An asparagine exposed on a helix, able both to donate and to accept hydrogen bonds, marks the middle of this site on the lactose/cellobiose-specific IIB subunit of a Clostridium phosphotransferase system. The binder is a nanobody. Every structure and every verdict on binding here comes from computation, not from experiment.

Target sequence: MKIVLVCLNGMSTGDLVNKMNKISIEKNLDLDITGVGYTDIVKEIDGASVILLGPQVKHYIRKVREMAEPKEIPVQIIDHITYGMRNADKVIDLALNIAKK

Starting nanobody: QVQLQESGGGLVQAGGSLRLSCAASGRTLNLKVMGWFRQAPGKEREFVTAIRLKDGSTNYADSVKGRFTISRDNAKNTAYLQMNSLKPEDTAVYYCAGTFTQYPGPNTQYLYWGQGTQVTVSS

This is the structural model for those sequences.
């Protein structure tokens, strides 16, 4: 399952991306977490099961949903506390809950 | 669960060449970037080069541009470092590094590291 994390630029999600992929491996969840900046979403949207926005890019949610809706990809914002704490387990739970839709 | 193993280090005269290999094993499907760092005695580990496995895009430290070439073989889960025109200043332990992030750079957060292979360049 491919999870796309969106932030201001692709480097800013690196710690959270690495933590989430490590948890996926340790728990055998078969997740592929890919971090991108907003301008590069089009490069990674194909094959995504869910798109998660960091709080710093929450104002792009309508435009991201316009890209994602034709592909039936759910889009959600990561809450400020979860993102700030780099709570990878909570972000994985969010992704798994909305991807089932 | 990703393991990285370097090979190909050794002793070479200045002006010579070496080719390093880094084989990745374990749960490698999520690896996005592989790269090389080096550490000389008494110095901090420094970035040498990295490659994005998906598209082959690269980044090189200025000190190695034009002399070193990184490549990959995705079928073998292996990255290679071709080192040409070697200088005594290139003497270091060379470390392979890997990450699940997709940006091949010195500021990228590398998660997995090999044990290192010694490269010694004599004058």
């Amino acid at each position: 399952m491919k999870i796309v994390l969106v932030c201001l630029n692709g480097m800013s999600t690196g710690d959270l991306v690495n933590k989430m992929n490590k948890i996926s491996i340790e728990k055998n969840l078969d997740l592929d977490i890919t971090g991108v900046g907003y301008t590069d979403i089009v490069k990674e949207i194909d094959g995504a099961s869910v798109i998660l926005l960091g709080p710093q890019v929450k104002h792009y949610i309508r435009k991201v949903r316009e890209m994602a809706e034709p592909k039936e990809i759910p889009v959600q914002i990561i809450d400020h506390i979860t993102y700030g704490m780099r709570n990878a387990d909570k972000v994985i739970d969010l992704a798994l809950n909305i991807a089932k839709k | 669960q990703v393991q990285l193993q370097e090979s190909g280090g050794g002793l070479v005269q200045a002006g010579g060449s070496l080719r390093l290999s880094c084989a990745a094993s374990g749960r490698t499907l999520n690896l996005k970037v592989m790269g090389w760092f080096r550490q000389a005695p008494g110095k901090e580990r420094e970035f040498v080069t990295a490659i994005r496995l998906k598209d082959g895009s690269t980044n090189y430290a200025d000190s190695v541009k034009g002399r070193f070439t990184i490549s990959r073989d995705n079928a073998k889960n292996t990255a290679y470092l071709q080192m040409n025109s070697l200088k005594p200043e290139d003497t270091a332990v060379y470390y392979c590094a890997g990450t699940f992030t997709q940006y091949p750079g010195p500021n990228t957060q590398y998660l997995y590291w090999g044990q290192g292979t010694q490269v010694t360049v004599s004058s």

That asparagine is the target's Asn18, initially contacted by Thr99, Phe100, Gln109 and Leu111 of the binder's CDR3 loop. CDR1 reaches the same helix and a target strand bearing Asp32, while CDR2 forms salt bridges with target Glu44 on another helix. Numbering is sequential along each chain. All mutations are in the binder, and each variant is made from and compared with the incumbent, the best design so far.

## Variant 1: positions 100 and 111

Phe100Gly + Leu111Asn is a far poorer predicted binder. In the incumbent, Phe100 lies against target Asn18, Asn21 and Ile25, and Leu111 also covers Asn18. The variant cannot be placed reliably on the target. Lost packing and a more flexible loop are plausible causes, though the mutations cannot be judged separately.

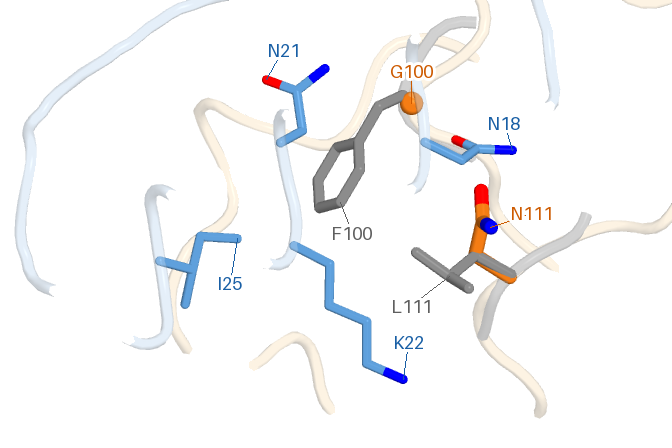
Phe100Gly + Leu111Asn laid onto the incumbent's pose, with old side chains gray, new ones orange, and target Asn18, Asn21, Lys22 and Ile25 blue. Each close-up shows one of several predicted models, with close polar atoms joined by dashes; the text follows the consensus of the predictions, so the two can differ.

## Variant 2: positions 27 and 32

With Arg27Ile + Lys32Ala, predicted affinity decreases sharply. The binder's Arg27 rests on target Ile25, and its Lys32 pairs with target Asp32. Alanine cannot form that salt bridge, which may be why no dependable complex emerges, although the loss of Arg27 could also matter.

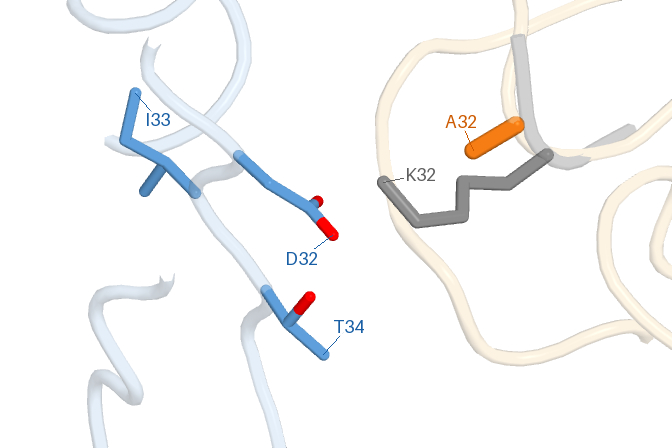
Lys32Ala beside target Asp32, Ile33 and Thr34.

## Variant 3: position 102

Gln102His greatly reduces predicted binding. The glutamine hydrogen-bonds to the backbone of target Gly35, whereas the histidine variant has no well-defined binding mode. A rigid ring probably cannot present its polar atoms where the flexible amide does. The starting design remains the incumbent.

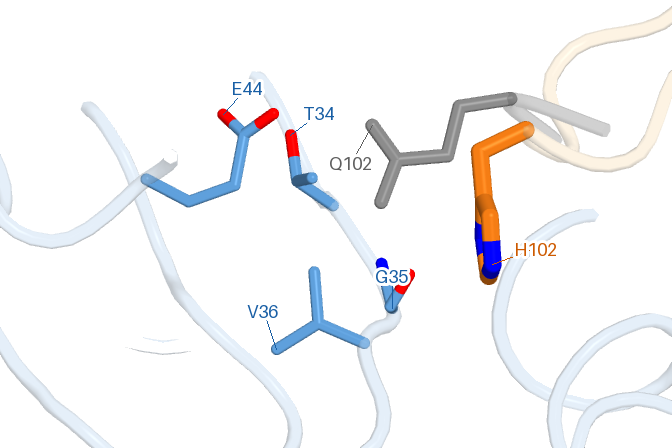
Gln102His near target Thr34, Gly35, Val36 and Glu44.

## Variant 4: positions 107 and 111

Asn107Arg + Leu111Ala is a better predicted binder and becomes the incumbent. Ala111 keeps the packing on target Asn18 and adds a hydrogen bond from its backbone to target Lys22, against which the binder's Tyr112 now settles. Asn107 only grazes target Met11, and Arg107 has no persistent partner.

A smaller residue at 111 may let the loop approach the helix, but its effect is not isolated. The gain comes despite losses elsewhere, including the salt bridge from binder Arg52 to target Glu44.

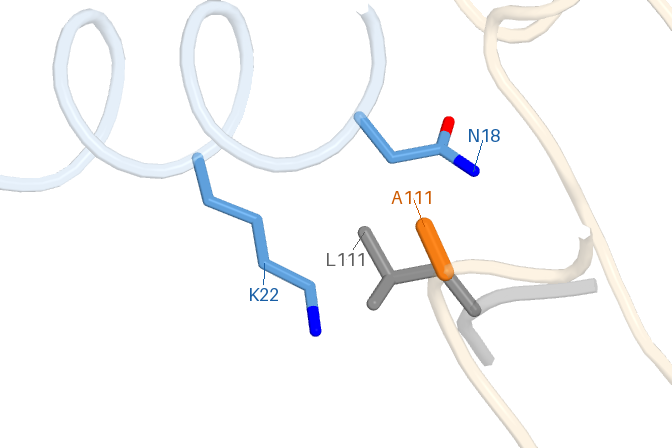
Leu111Ala beside target Asn18 and Lys22.

## Variant 5: positions 32 and 109

Lys32Arg + Gln109Pro increases predicted affinity, and both mutations are kept. Where lysine pairs only with target Asp32, arginine's broad guanidinium group also reaches Glu44 and hydrogen-bonds to Thr34, at the price of lying near the target's positive Lys2.

Pro109 gives up glutamine's hydrogen bond to the backbone of target Met11, but packs against Gly14 and retains its own backbone bond to Asn18. A glycine leaves room on a helix surface for such a ring, and proline may also stiffen CDR3. Either mutation could account for the gain. The binder's Arg52 also recovers its salt bridge to target Glu44, while Lys54 loses its own.

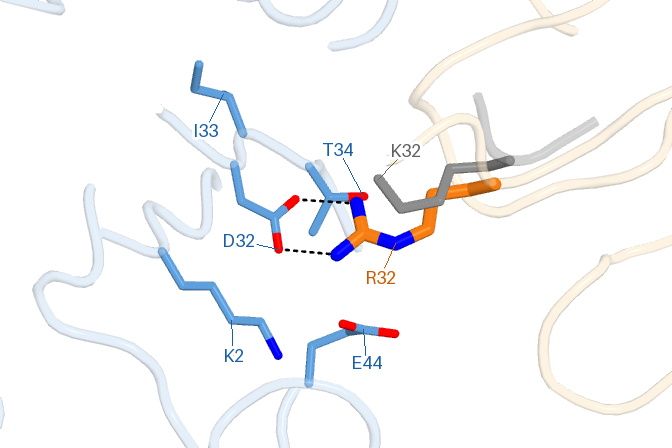
Lys32Arg among target Lys2, Asp32, Thr34 and Glu44.

## Variant 6: position 100

For Phe100Asn, predicted binding is severely reduced. The incumbent's phenyl ring covers target Asn18, Asn21 and Ile25, while its backbone bonds to Asn18 and Thr34. Asparagine offers the same backbone groups, yet the variant finds no reliable orientation. This suggests that the ring itself matters, even against a largely polar surface.

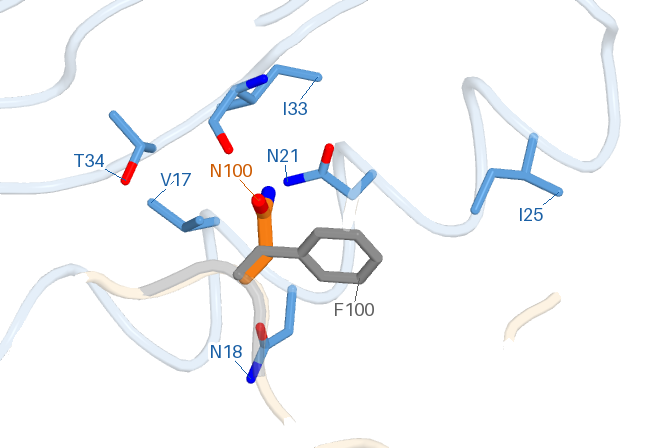
Phe100Asn laid onto the incumbent's pose near target Asn18, Asn21, Ile25 and Thr34.

## Variant 7: positions 29 and 52

Leu29Phe + Arg52Phe makes a poorer predicted binder and is set aside. Leu29 has no lasting contact, and Phe29 merely brushes target Asp30. Phe52 forfeits the salt bridge to target Glu44 and finds no replacement. Neither ring appears to repay the lost charge pair, and the backbone bond from binder Phe100 to target Asn18 disappears too.

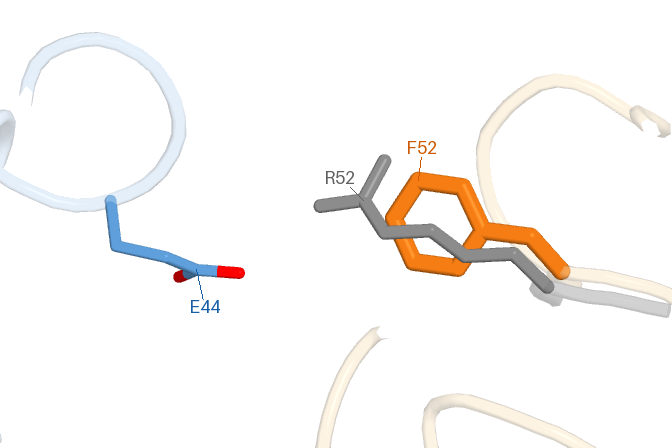
Arg52Phe with target Glu44.

## Variant 8: positions 102 and 105

With Gln102Ser + Gly105Asp, predicted binding is improved, giving a new incumbent. By this stage Gln102 hydrogen-bonds to target Thr34 and Glu44, and serine's hydroxyl preserves those bonds without the packing on Glu44. Asp105 lies against target Met11, where glycine made no steady contact.

Nearby, binder Tyr103 gains packing on target Asp40, and binder Pro109 on target Asp15. The loop seems to fit more closely overall, though neither mutation can take sole credit.

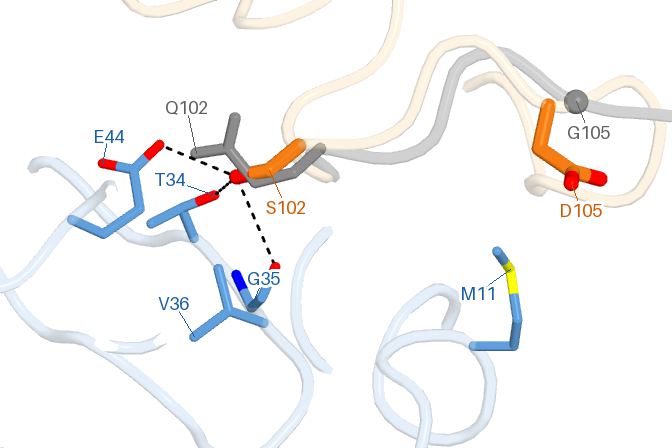
Gln102Ser + Gly105Asp with target Met11, Thr34 and Glu44.

## Variant 9: positions 101 and 112

Thr101Val + Tyr112Phe decreases predicted affinity. Each mutation removes a hydroxyl while keeping the packing partners, target Gly14 and Val17 for position 101 and target Lys22 for 112. Binder Ser102 loses its bond to target Thr34, while binder Arg52 gains one to the backbone of target Lys43. These contacts do not clearly explain the decline.

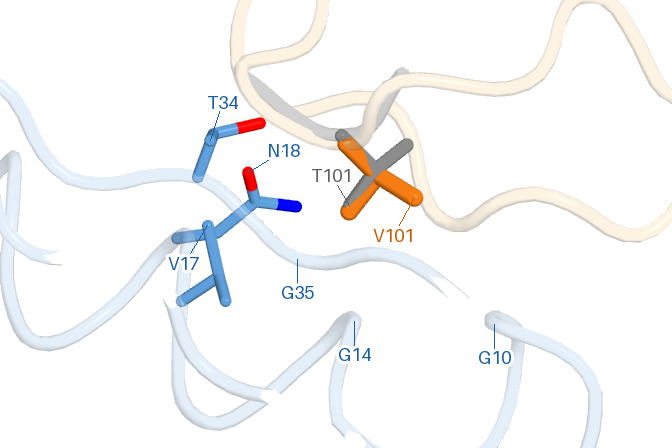
Thr101Val near target Gly14, Val17, Asn18 and Thr34.

## Variant 10: positions 99 and 100

Thr99Val + Phe100Ile is a much poorer predicted binder, with no trustworthy bound arrangement. Valine lacks the hydroxyl with which Thr99 can bond to target Asn18, and branched isoleucine cannot reproduce the flat face that Phe100 lays on target Asn18 and Asn21. Hydrophobicity alone seems insufficient here.

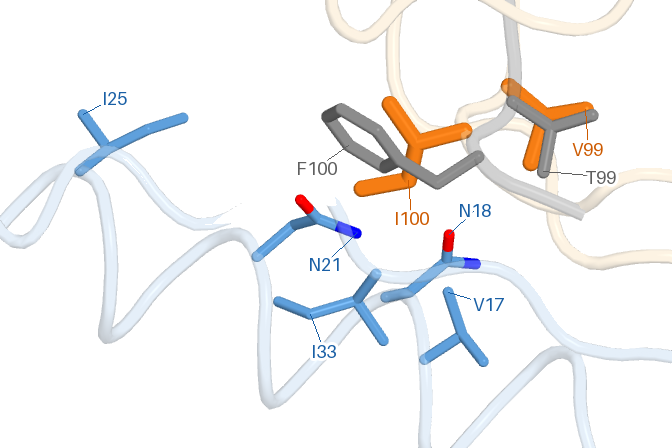
Thr99Val + Phe100Ile near target Val17, Asn18, Asn21 and Ile25.

## Variant 11: positions 102 and 111

With Ser102Arg + Ala111Leu, predicted affinity decreases steeply. Arg102 exchanges serine's hydrogen bonds to target Thr34 and Glu44 for a salt bridge with Glu44, which the binder's Arg32 relinquishes. Leu111 still touches target Asn18 but lacks the backbone bond to Lys22. Either rearrangement, or their combination, could be responsible.

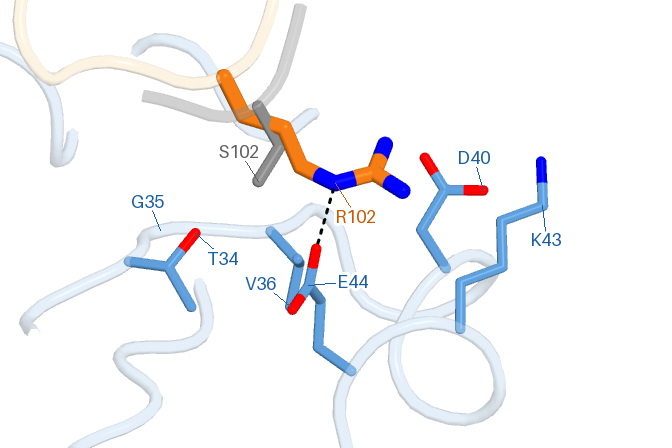
Ser102Arg near target Thr34, Asp40, Lys43 and Glu44.

## Variant 12: positions 101 and 111

Thr101Asn + Ala111Leu leaves predicted binding essentially unchanged, so the incumbent stands. Asn101 keeps threonine's packing and adds hydrogen bonds to target Asn18 and the backbone of Gly14. Leu111 again lacks the backbone bond to target Lys22, though it packs there, and binder Thr99 and Phe100 lose contacts with target Asn18. The gains and losses plausibly cancel.

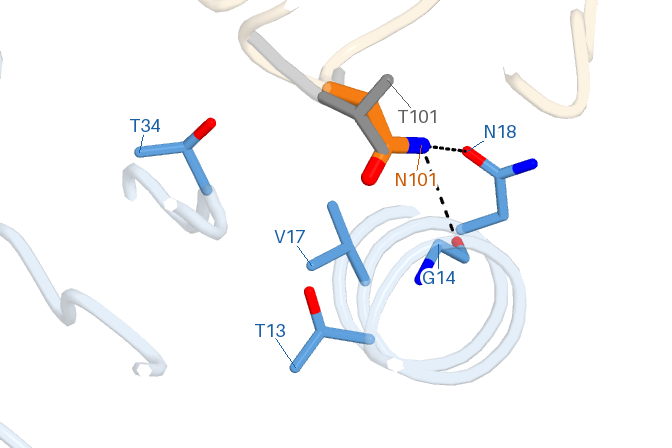
Thr101Asn beside target Gly14, Val17 and Asn18.

## Variant 13: positions 105 and 110

For Asp105Gly + Tyr110Ile, predicted binding is reduced. Returning to glycine removes the contact with target Met11, and binder Tyr103 comes away from target Gly10. Position 110 only skims target Asn18 with either side chain. The pattern suggests that Asp105 helps seat CDR3 on this target loop, although Tyr110 may have a structural role of its own.

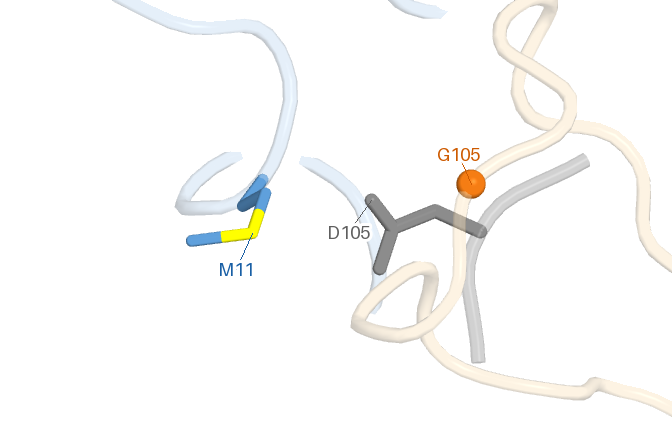
Asp105Gly with target Met11.

## Variant 14: position 102

Ser102Arg alone increases predicted affinity and is carried forward. In place of serine's hydrogen bonds, the long side chain lies along target Lys43 and Glu44 and forms a salt bridge with the latter. This apparently outweighs the loss of the binder's Arg52 bridge to the same glutamate.

Variant 11 differs from this design only by Leu111, so leucine is costly alongside Arg102. The neutral result of variant 12 suggests that this cost depends on the rest of the loop or can be offset.

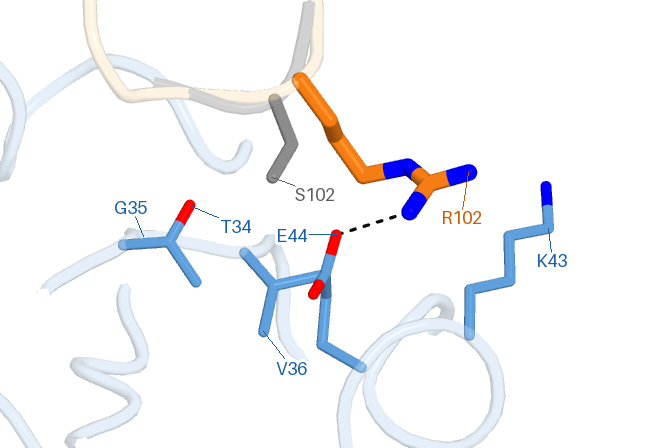
Ser102Arg beside target Thr34, Val36, Lys43 and Glu44.

## Variant 15: position 100

Phe100Ser yields a far poorer predicted binder. Serine is too small to replace the ring's packing on target Asn18 and Asn21, and no convincing complex is modelled. As with asparagine, a single mutation shows how heavily the prediction depends on this side chain.

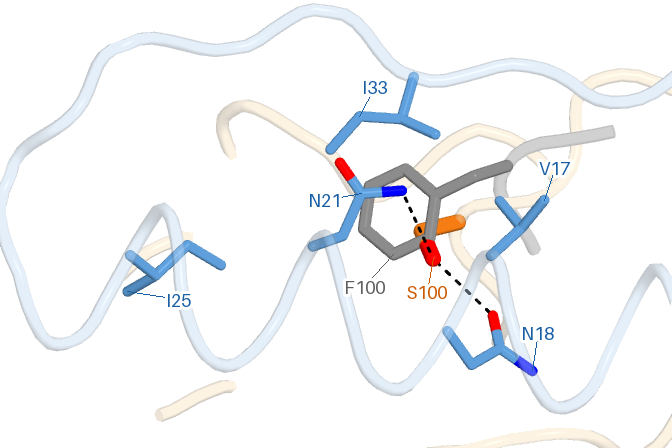
Phe100Ser near target Val17, Asn18, Asn21 and Ile25.

## Variant 16: positions 100 and 102

With Phe100Lys + Arg102Tyr, predicted affinity decreases. Lys100 retains packing on target Asn21 and the backbone bond to Thr34, but no longer covers Asn18. Its methylene chain may partly substitute for the ring. Tyr102 spreads over target Val36, Asp40, Lys43 and Glu44 but cannot form a salt bridge. The wider packing does not appear to compensate, and binder Thr99, Ala111 and Tyr112 also lose contacts with the target helix.

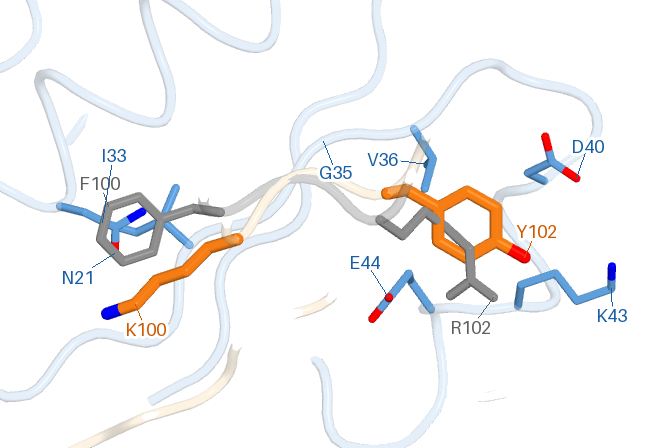
Phe100Lys + Arg102Tyr with target Asn21, Val36, Asp40, Lys43 and Glu44.

## Variant 17: positions 105 and 110

Asp105Glu + Tyr110Leu strongly reduces predicted binding. In the incumbent, Asp105 rests on target Met11 and Tyr110 has only marginal contact with target Asn18, yet the variant's placement is wholly uncertain. Such modest contacts do not explain so large an effect, and a change in loop shape is only one possibility.

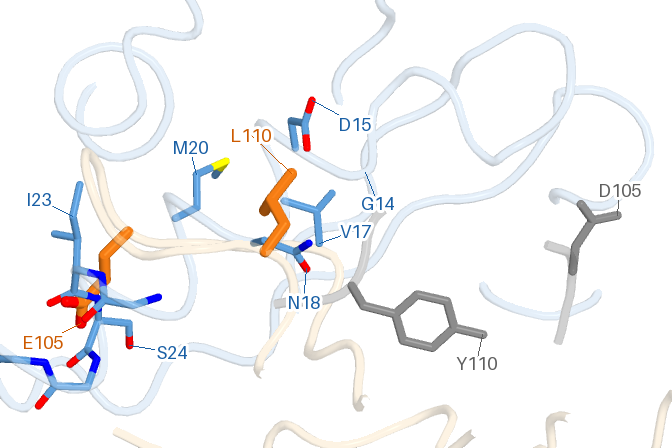
Asp105Glu + Tyr110Leu laid onto the incumbent's pose, with target residues including Gly14, Asp15, Asn18 and Lys22.

## The resulting design

Variant 14 is the best design, a far better predicted binder than the starting nanobody, with a confidently modelled interface. Its net changes are Lys32Arg + Gln102Arg + Gly105Asp + Asn107Arg + Gln109Pro + Leu111Ala.

Final sequence: QVQLQESGGGLVQAGGSLRLSCAASGRTLNLRVMGWFRQAPGKEREFVTAIRLKDGSTNYADSVKGRFTISRDNAKNTAYLQMNSLKPEDTAVYYCAGTFTRYPDPRTPYAYWGQGTQVTVSS

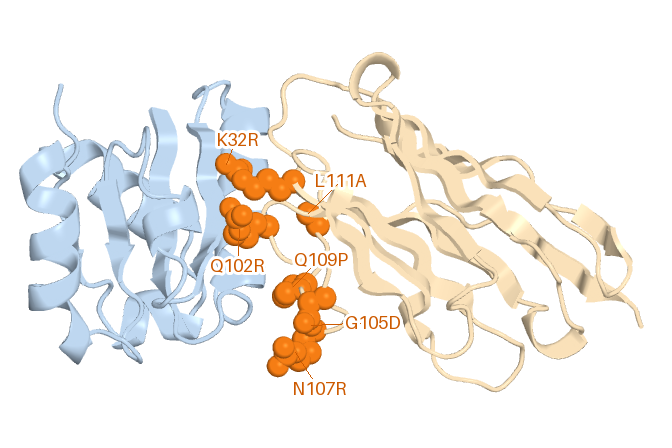
The whole final complex, with the target pale blue, the binder pale orange and the side chains that differ from the start as orange spheres.

## What the target wants

Along the target helix bearing Asn18, the predictions favor phenylalanine at binder position 100, flanked by residues able to hydrogen-bond, Thr99 and Thr101. They also favor compact residues where CDR3 runs close to that helix: Ala111 by target Lys22 and, on evidence from a paired mutation, Pro109 over target Gly14.

At the target's acidic Asp32 and Glu44, the predictions favor long, positive side chains, with Arg102 supported by a single mutation and Arg32 by a pair. The target loop around Met11 is covered by binder Tyr103, Asp105 and Arg107, whose individual contributions are less certain.

The changes to avoid are replacing Phe100, especially with a small residue, and placing leucine at 111 alongside Arg102. Paired mutations also argue for caution in removing the positive charge at 32 or 52, or exchanging CDR3's threonines and tyrosines for purely nonpolar residues, even where they scarcely meet the target.